Designing a minibinder for a lipocalin-like protein

The target is a lipocalin-like domain-containing protein from Xanthocytophaga, possibly just one domain of it.

Target sequence: MKTLHIFRSLLACFMIGAALFSSCKKHDPDPKVDREKFLGSYELIETCGDLSLEVGLFIASGTAHNEIEIEDLYLPLTVIKATISGNTLTIPSQEVLDPFEEDGSFTISGNGTLNDNKLTIHYKVTFNDSSIDECTAIGNKQ

The starting binder is a helical protein of 76 residues: MSEKEKFVEELKELLKEAEEDIENADEEDLGEVAEFALEEFNELMEKYADVVNSKNELAFFLRKLAKLIERKLKKQ

Here is the predicted structure of the unmutated complex.
């Protein structure tokens, strides 16, 4: 923060909006700690269009410290990569091979939150013919 | 070849059969066609009960059936 030299009676800066010199704080988010909260099994109700169905999910660690792998979202036997920041997950747009279609695939993207034990994921599936499924899955960690 | 891979292949065949049956059915018969497909799916799930999680596979199958029926109805 570029601050007020004016004030610099040997003092550090502000404040126009701030958190003070927490400039002494070395408070970086710890993506690995944030991610650990998400790991495990979930039981969710998934709604796509007018259809609501009970599903399970499993979330495992990904390669990077802020990455997770979501198993069985939308299709069984699939793995979707996502990133974690705080209590938020983000599913970057990615292509997924459909194990139940010859040479089929779809694109998925979305976001979600974890509040205590409750996971909410909103996501969109786009097919090759440009048709779209928009789905929301909500439920609790087991 | 694993049992799970065999399940995937058999489920693919069942889905193709259900799609054909739905495409060929009159609208008044779609309920019966869907019930038949679900009976076959349940038999498949019993056959592979040791290697599949029925909750997610059922959800997937029901969503596929609903889409096939919806597509059939829009062609009318």

The target site spans strands, including E43, E46, L53, E54 and D133, and loops, including Y74 to L77 and D98 to E102. The binder faces it with helices 1 and 3. Every structure and outcome here is computed rather than measured. Each round mutates the parent, the best design so far, and is judged against it.

Q: In round 1, does K12→R weaken or strengthen binding to the target?

A: Neither; predicted binding is steady, and the parent stays. In binder helix 1, K12 rests against target F100 and forms a salt bridge with E102. Arginine keeps the F100 contact but trades the bridge for a hydrogen bond to the P99 backbone, apparently an even exchange.

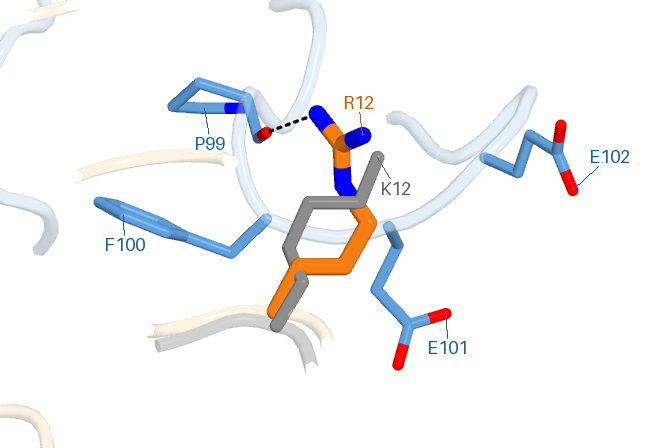
K12→R near target P99, F100 and E102, with the old side chain gray, the new one orange and target residues blue. Throughout, dashed lines are the polar contacts of just the one model drawn; a bond that most other predictions lack is treated as absent in the text.

Q: Is round 2's A66→W something I'd regret ordering, binding-wise?

A: Not really; predicted binding is about unchanged, and the parent stays. A66 in helix 3 only grazes target L51. Tryptophan lies against it, and binder K67 gains a hydrogen bond to target Y74, but these added contacts bring no clear benefit.

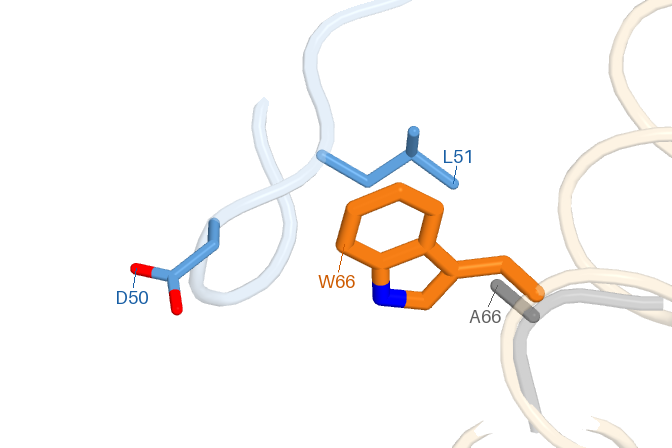
A66→W beside target D50 and L51.

Q: Round 3's claim is that K12→A + E57→K binds better than the parent. Agree or disagree?

A: Disagree; it is predicted to bind far worse and is dropped. In the parent, K12 meets target F100 and E102, while E57 in helix 3 touches P76. The variant cannot be placed reliably on the target, so contacts cannot explain the loss, and neither mutation can be singled out.

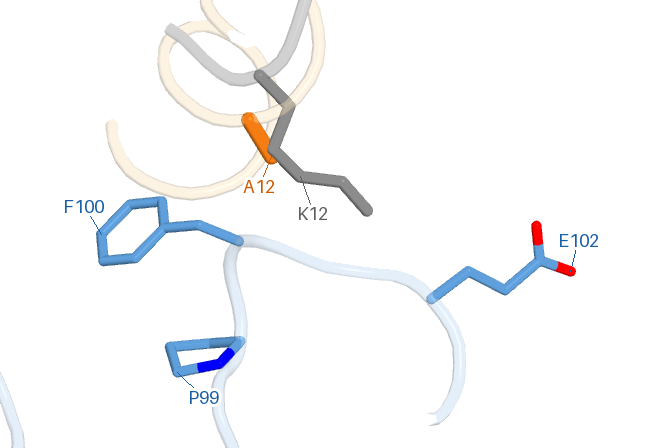
K12→A with target P99, F100 and E102.

Q: In round 4, is F60→M harmful or helpful?

A: Helpful, by prediction, and it becomes the parent. Both side chains reach from helix 3 to target L75, P76 and F100, and binder K64 now gains a salt bridge with target D98. Flexible methionine may fit this hydrophobic patch more comfortably than a rigid ring.

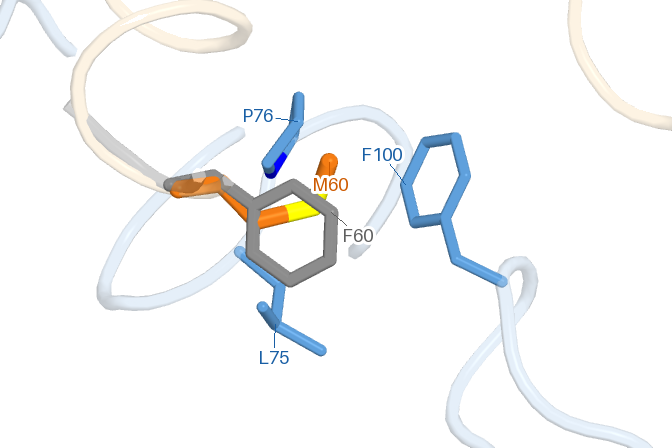
F60→M among target L75, P76 and F100.

Q: Suppose K55→Y were present, as in round 5. Would this become a poorer binder?

A: Yes, a poorer one in the model, so lysine stays. K55 in helix 3 forms a salt bridge with target E43 and lies along E54 and V55. Tyrosine retains only the E54 contact, and losing a positive charge beside these acids probably hurts.

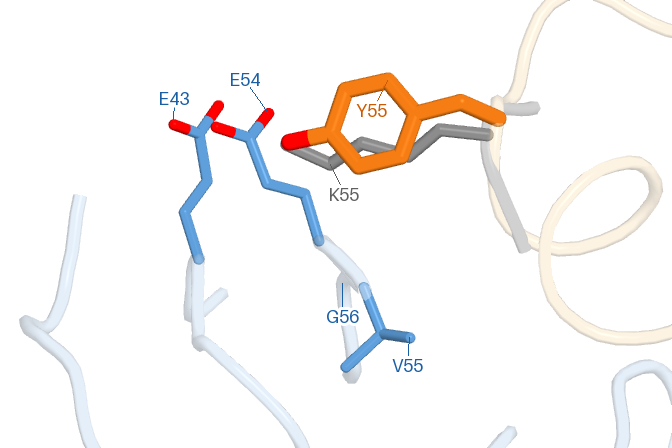
K55→Y near target E43, E54 and V55.

Q: Does L11→M, in round 6, weaken or strengthen binding?

A: It strengthens predicted binding and joins M60 in the parent. Leucine and methionine both meet target F100 from helix 1, but now binder F7 touches that ring too. The unbranched side chain may let the helix settle more snugly around it.

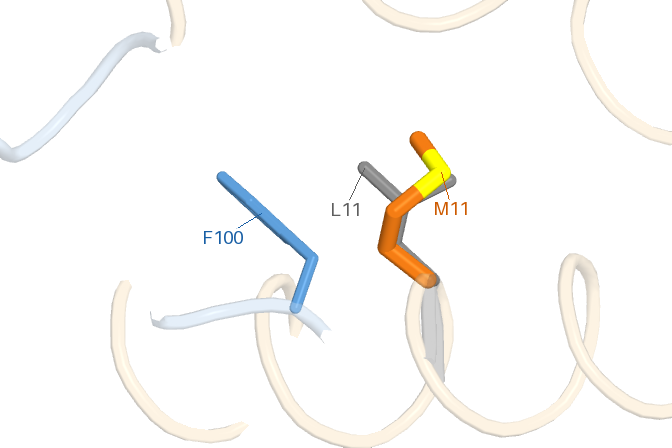
L11→M beside target F100.

Q: Would I regret ordering V8→S, from round 7?

A: Probably; predicted binding gets worse, so valine stays. Either residue touches target F100 from helix 1, and the variant even adds contacts from binder K12 to target E101 and binder R63 to target L51. Small, polar serine is likely a poorer partner for an aromatic ring.

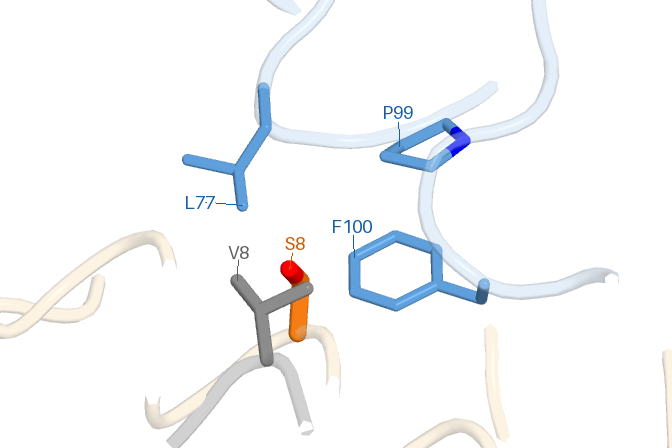
V8→S near target L77, P99 and F100.

Q: Round 8's claim is that K4→Y makes a better binder than the parent. Agree or disagree?

A: Disagree; it is predicted to bind worse and is set aside. K4, early in helix 1, just brushes target L77. Tyrosine makes fuller contact, but binder F7 loses touch with target F100. The bulky ring may shift the helix unfavorably.

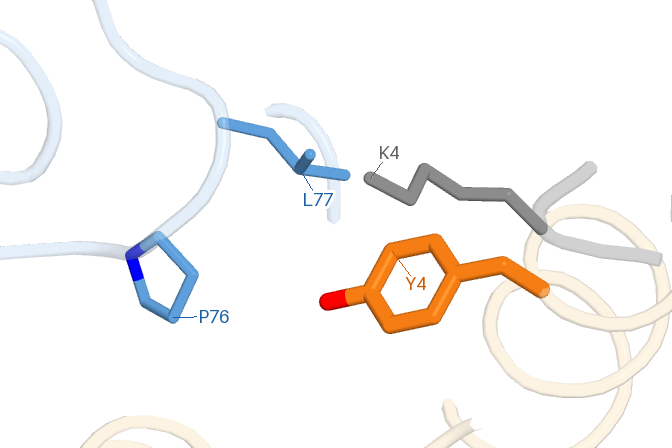
K4→Y beside target P76 and L77.

Q: In round 9, is K12→R + K55→Y harmful or helpful?

A: Very harmful, by prediction, and the parent stays. R12 again exchanges the bridge to target E102 for the P99 backbone. Y55 gives up E43 and V55 and scarcely reaches E54. Earlier rounds point to tyrosine as the main liability, though losing both salt bridges together may deepen the damage.

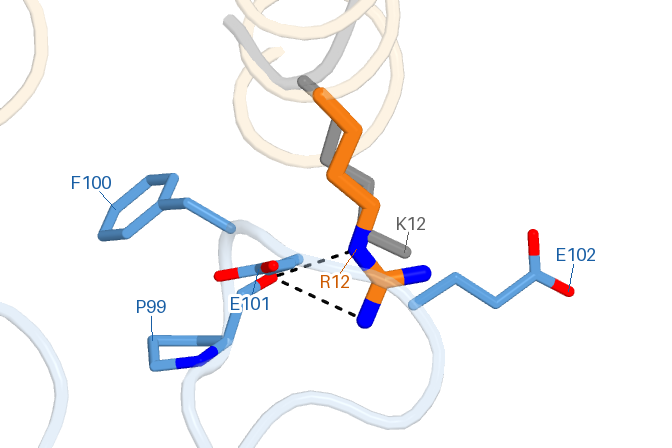
K12→R with target P99, F100 and E102.

Q: Suppose round 10's E57→P + A59→S were present. Would the binder be poorer?

A: No, it is modelled as about as good, and the parent stays. In helix 3, proline keeps the glutamate's contact with target P76, perhaps tolerated because it sits near the helix's start. Serine keeps alanine's contact with L53 and adds a hydrogen bond to E46. Binder V8 and K12 reach target P99 and binder N56 bonds to the target's D72 backbone, while binder K55 leaves target V55.

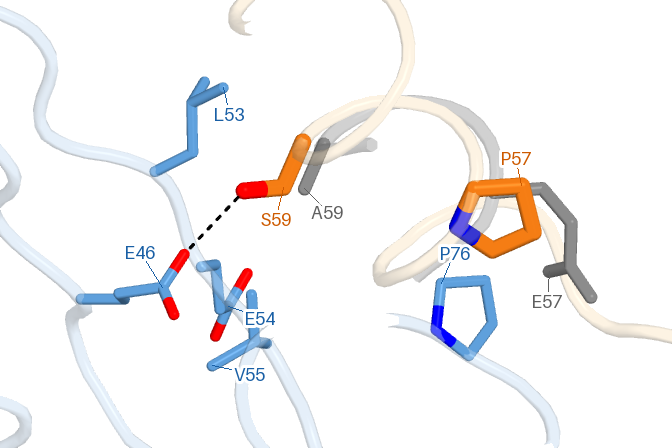
E57→P + A59→S near target E46, L53 and P76.

Q: In round 11, does K55→T + M60→V weaken or strengthen binding?

A: It greatly weakens predicted binding and is discarded. Threonine bonds to the target's E54 backbone but lacks lysine's bridge to E43. Valine still meets L75, P76 and F100, though it may fill that space less well than methionine. Binder F7 loses target F100, while V8 gains L77 and K64 gains F100. Either mutation could be responsible.

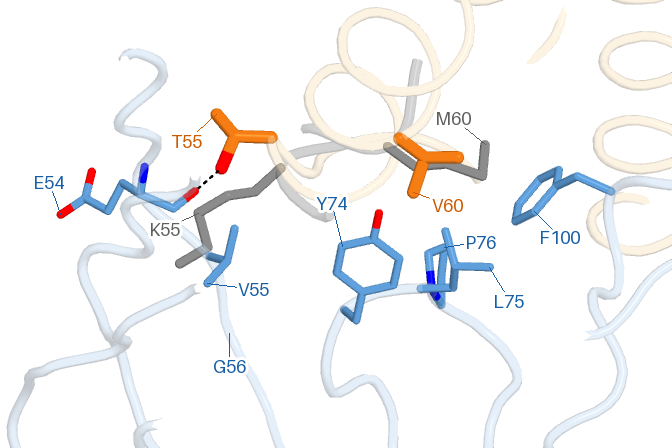
K55→T + M60→V with target E54, L75, P76 and F100.

Q: Is round 12's K12→P + A59→V an order I'd regret?

A: Very likely; predicted binding gets far worse, and the parent stays. Proline still touches target F100 but loses the E102 bridge and may distort helix 1. Valine adds target V55 to alanine's L53 contact, possibly crowding the strand. Binder N56 loses its packing with target V55 and G56, and V8 leaves F100. The two effects cannot be separated.

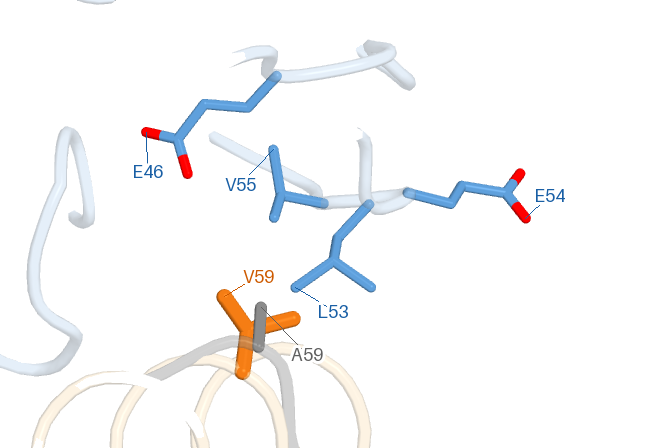
A59→V beside target L53, E54 and V55.

Q: Round 13's claim is that K67→M binds better than the parent. Agree or disagree?

A: Disagree; the prediction is about equal, so lysine stays. K67 in helix 3 leans on target F127 and forms a salt bridge with D133. Methionine touches both without a charge, suggesting that this bridge is dispensable.

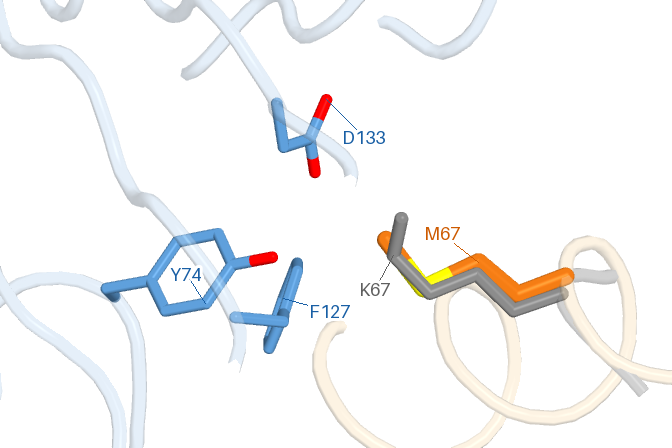
K67→M near target Y74, F127 and D133.

Q: In round 14, is K55→H harmful or helpful?

A: Harmful, in the model, and it is not kept. Histidine loses lysine's contacts with target E43 and V55 and only skims E54. Shorter and mostly uncharged, it supports the idea that this position needs reach and positive charge.

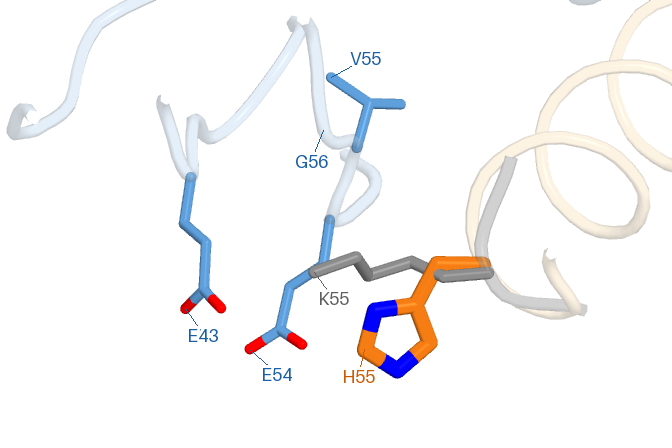
K55→H near target E43, E54 and V55.

Q: Suppose K12→R were added to the current parent in round 15. Would it become a poorer binder?

A: No, it is expected to be about as good, and lysine stays. With M11 next door, arginine still holds target F100 and swaps the E102 bridge for the P99 backbone bond.

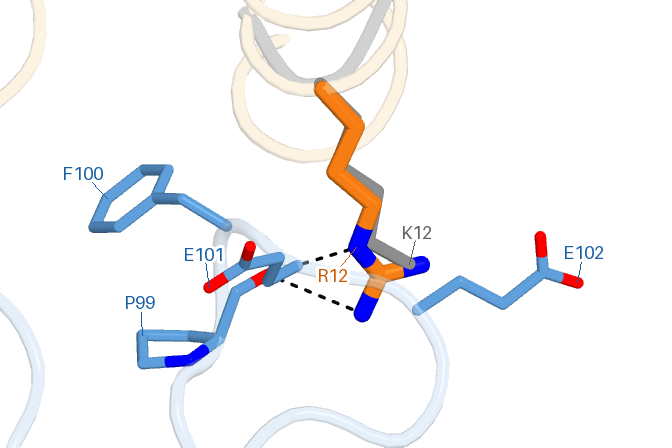
K12→R beside target P99, F100 and E102.

Q: Does round 16's L30→F + R63→K weaken or strengthen binding?

A: It strengthens predicted binding, and both mutations enter the parent. Position 30 in helix 2 has no consistent target contact before or after. In helix 3, K63 keeps arginine's salt bridge with target E46 and its packing and backbone bond with Y74, but lies against E46 and L53 instead of C48.

Binder R71 gains a salt bridge with target D129, although binder E70 nears the like-charged D133. Binder F7 leaves target F100, and N56 leaves V55. Slimmer lysine may seat better, or phenylalanine may adjust the binder's fold; neither is tested alone.

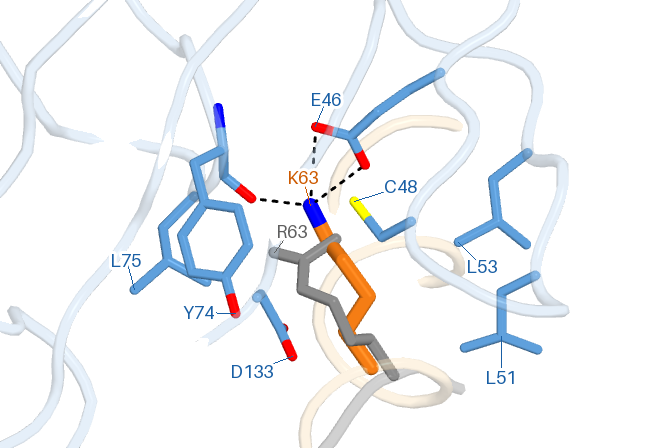
R63→K among target E46, C48, L53 and Y74.

Q: Would I regret ordering M60→R, from round 17?

A: Very likely; predicted binding is far worse, so methionine stays. Arginine still touches target L75, P76 and F100 and adds a hydrogen bond to the P76 backbone. Binder F7 regains F100, but K63 and R71 lose packing against target E46 and D129. Placing a charge in this hydrophobic patch probably costs more than the bond repays.

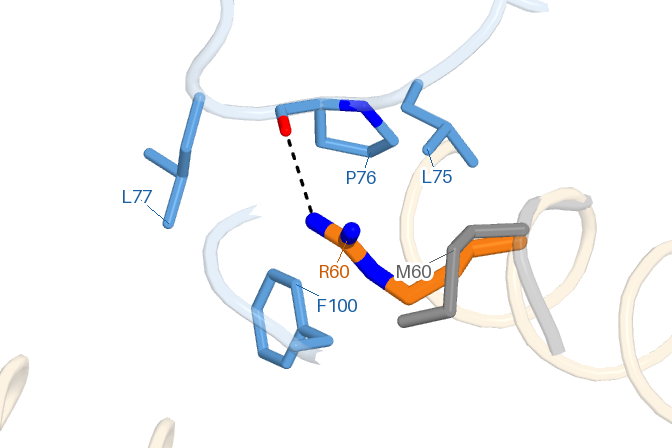
M60→R among target L75, P76 and F100.

Q: Round 18's claim is that K12→R improves on the parent that now carries F30 and K63. Agree or disagree?

A: Disagree; predicted binding is about equal, and the parent stays. Arginine again keeps target F100 and replaces the E102 bridge with a bond to the P99 backbone, so either long, basic residue seems to serve.

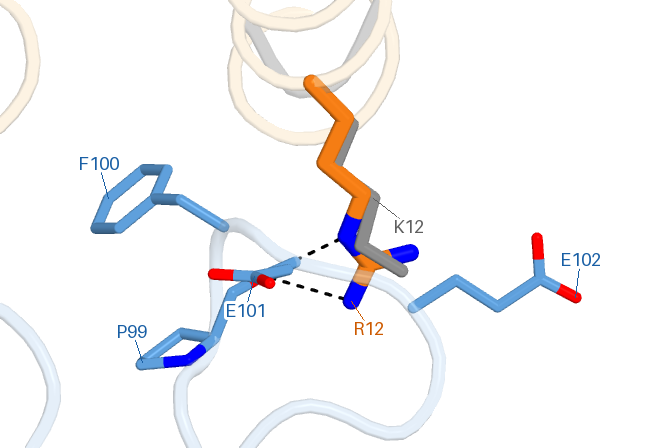
K12→R near target P99, F100 and E102.

The best design overall comes from round 16 and carries L11→M + L30→F + F60→M + R63→K. It is predicted to bind far better than the start, with a confidently modelled interface.

Final sequence: MSEKEKFVEEMKELLKEAEEDIENADEEDFGEVAEFALEEFNELMEKYADVVNSKNELAMFLKKLAKLIERKLKKQ

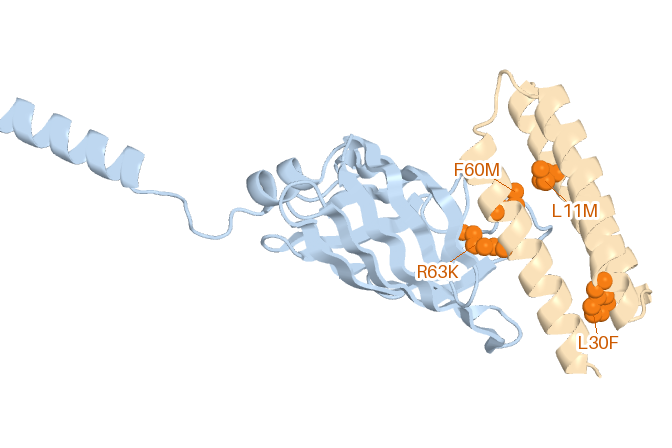
The final complex, with the target pale blue, the binder pale orange and side chains that differ from the start as orange spheres.

For this target, the predictions favor hydrophobic side chains around its F100, L75 and P76: valine at binder position 8 and flexible methionines at 11 and 60. Position 12 suits lysine or arginine beside F100. Against target L53, the binder uses L62 and a small residue at 59, while N56 bonds to the target's G56 backbone.

The predictions also favor positive charges facing the surrounding acids. Binder K63 pairs with target E46, K64 with D98 and E101, and R71 with D129, though the charge at 67 seems optional. Lysine is preferred at 55, even though the final model shows it against E54 and V55 without the E43 bridge.

They argue against arginine at 60, serine at 8, tyrosine at 4, and tyrosine or histidine at 55, and against the pairs K12→A + E57→K, K55→T + M60→V and K12→P + A59→V. An added contact alone is a poor guide to better predicted binding; the side chain's chemistry has to suit its surroundings.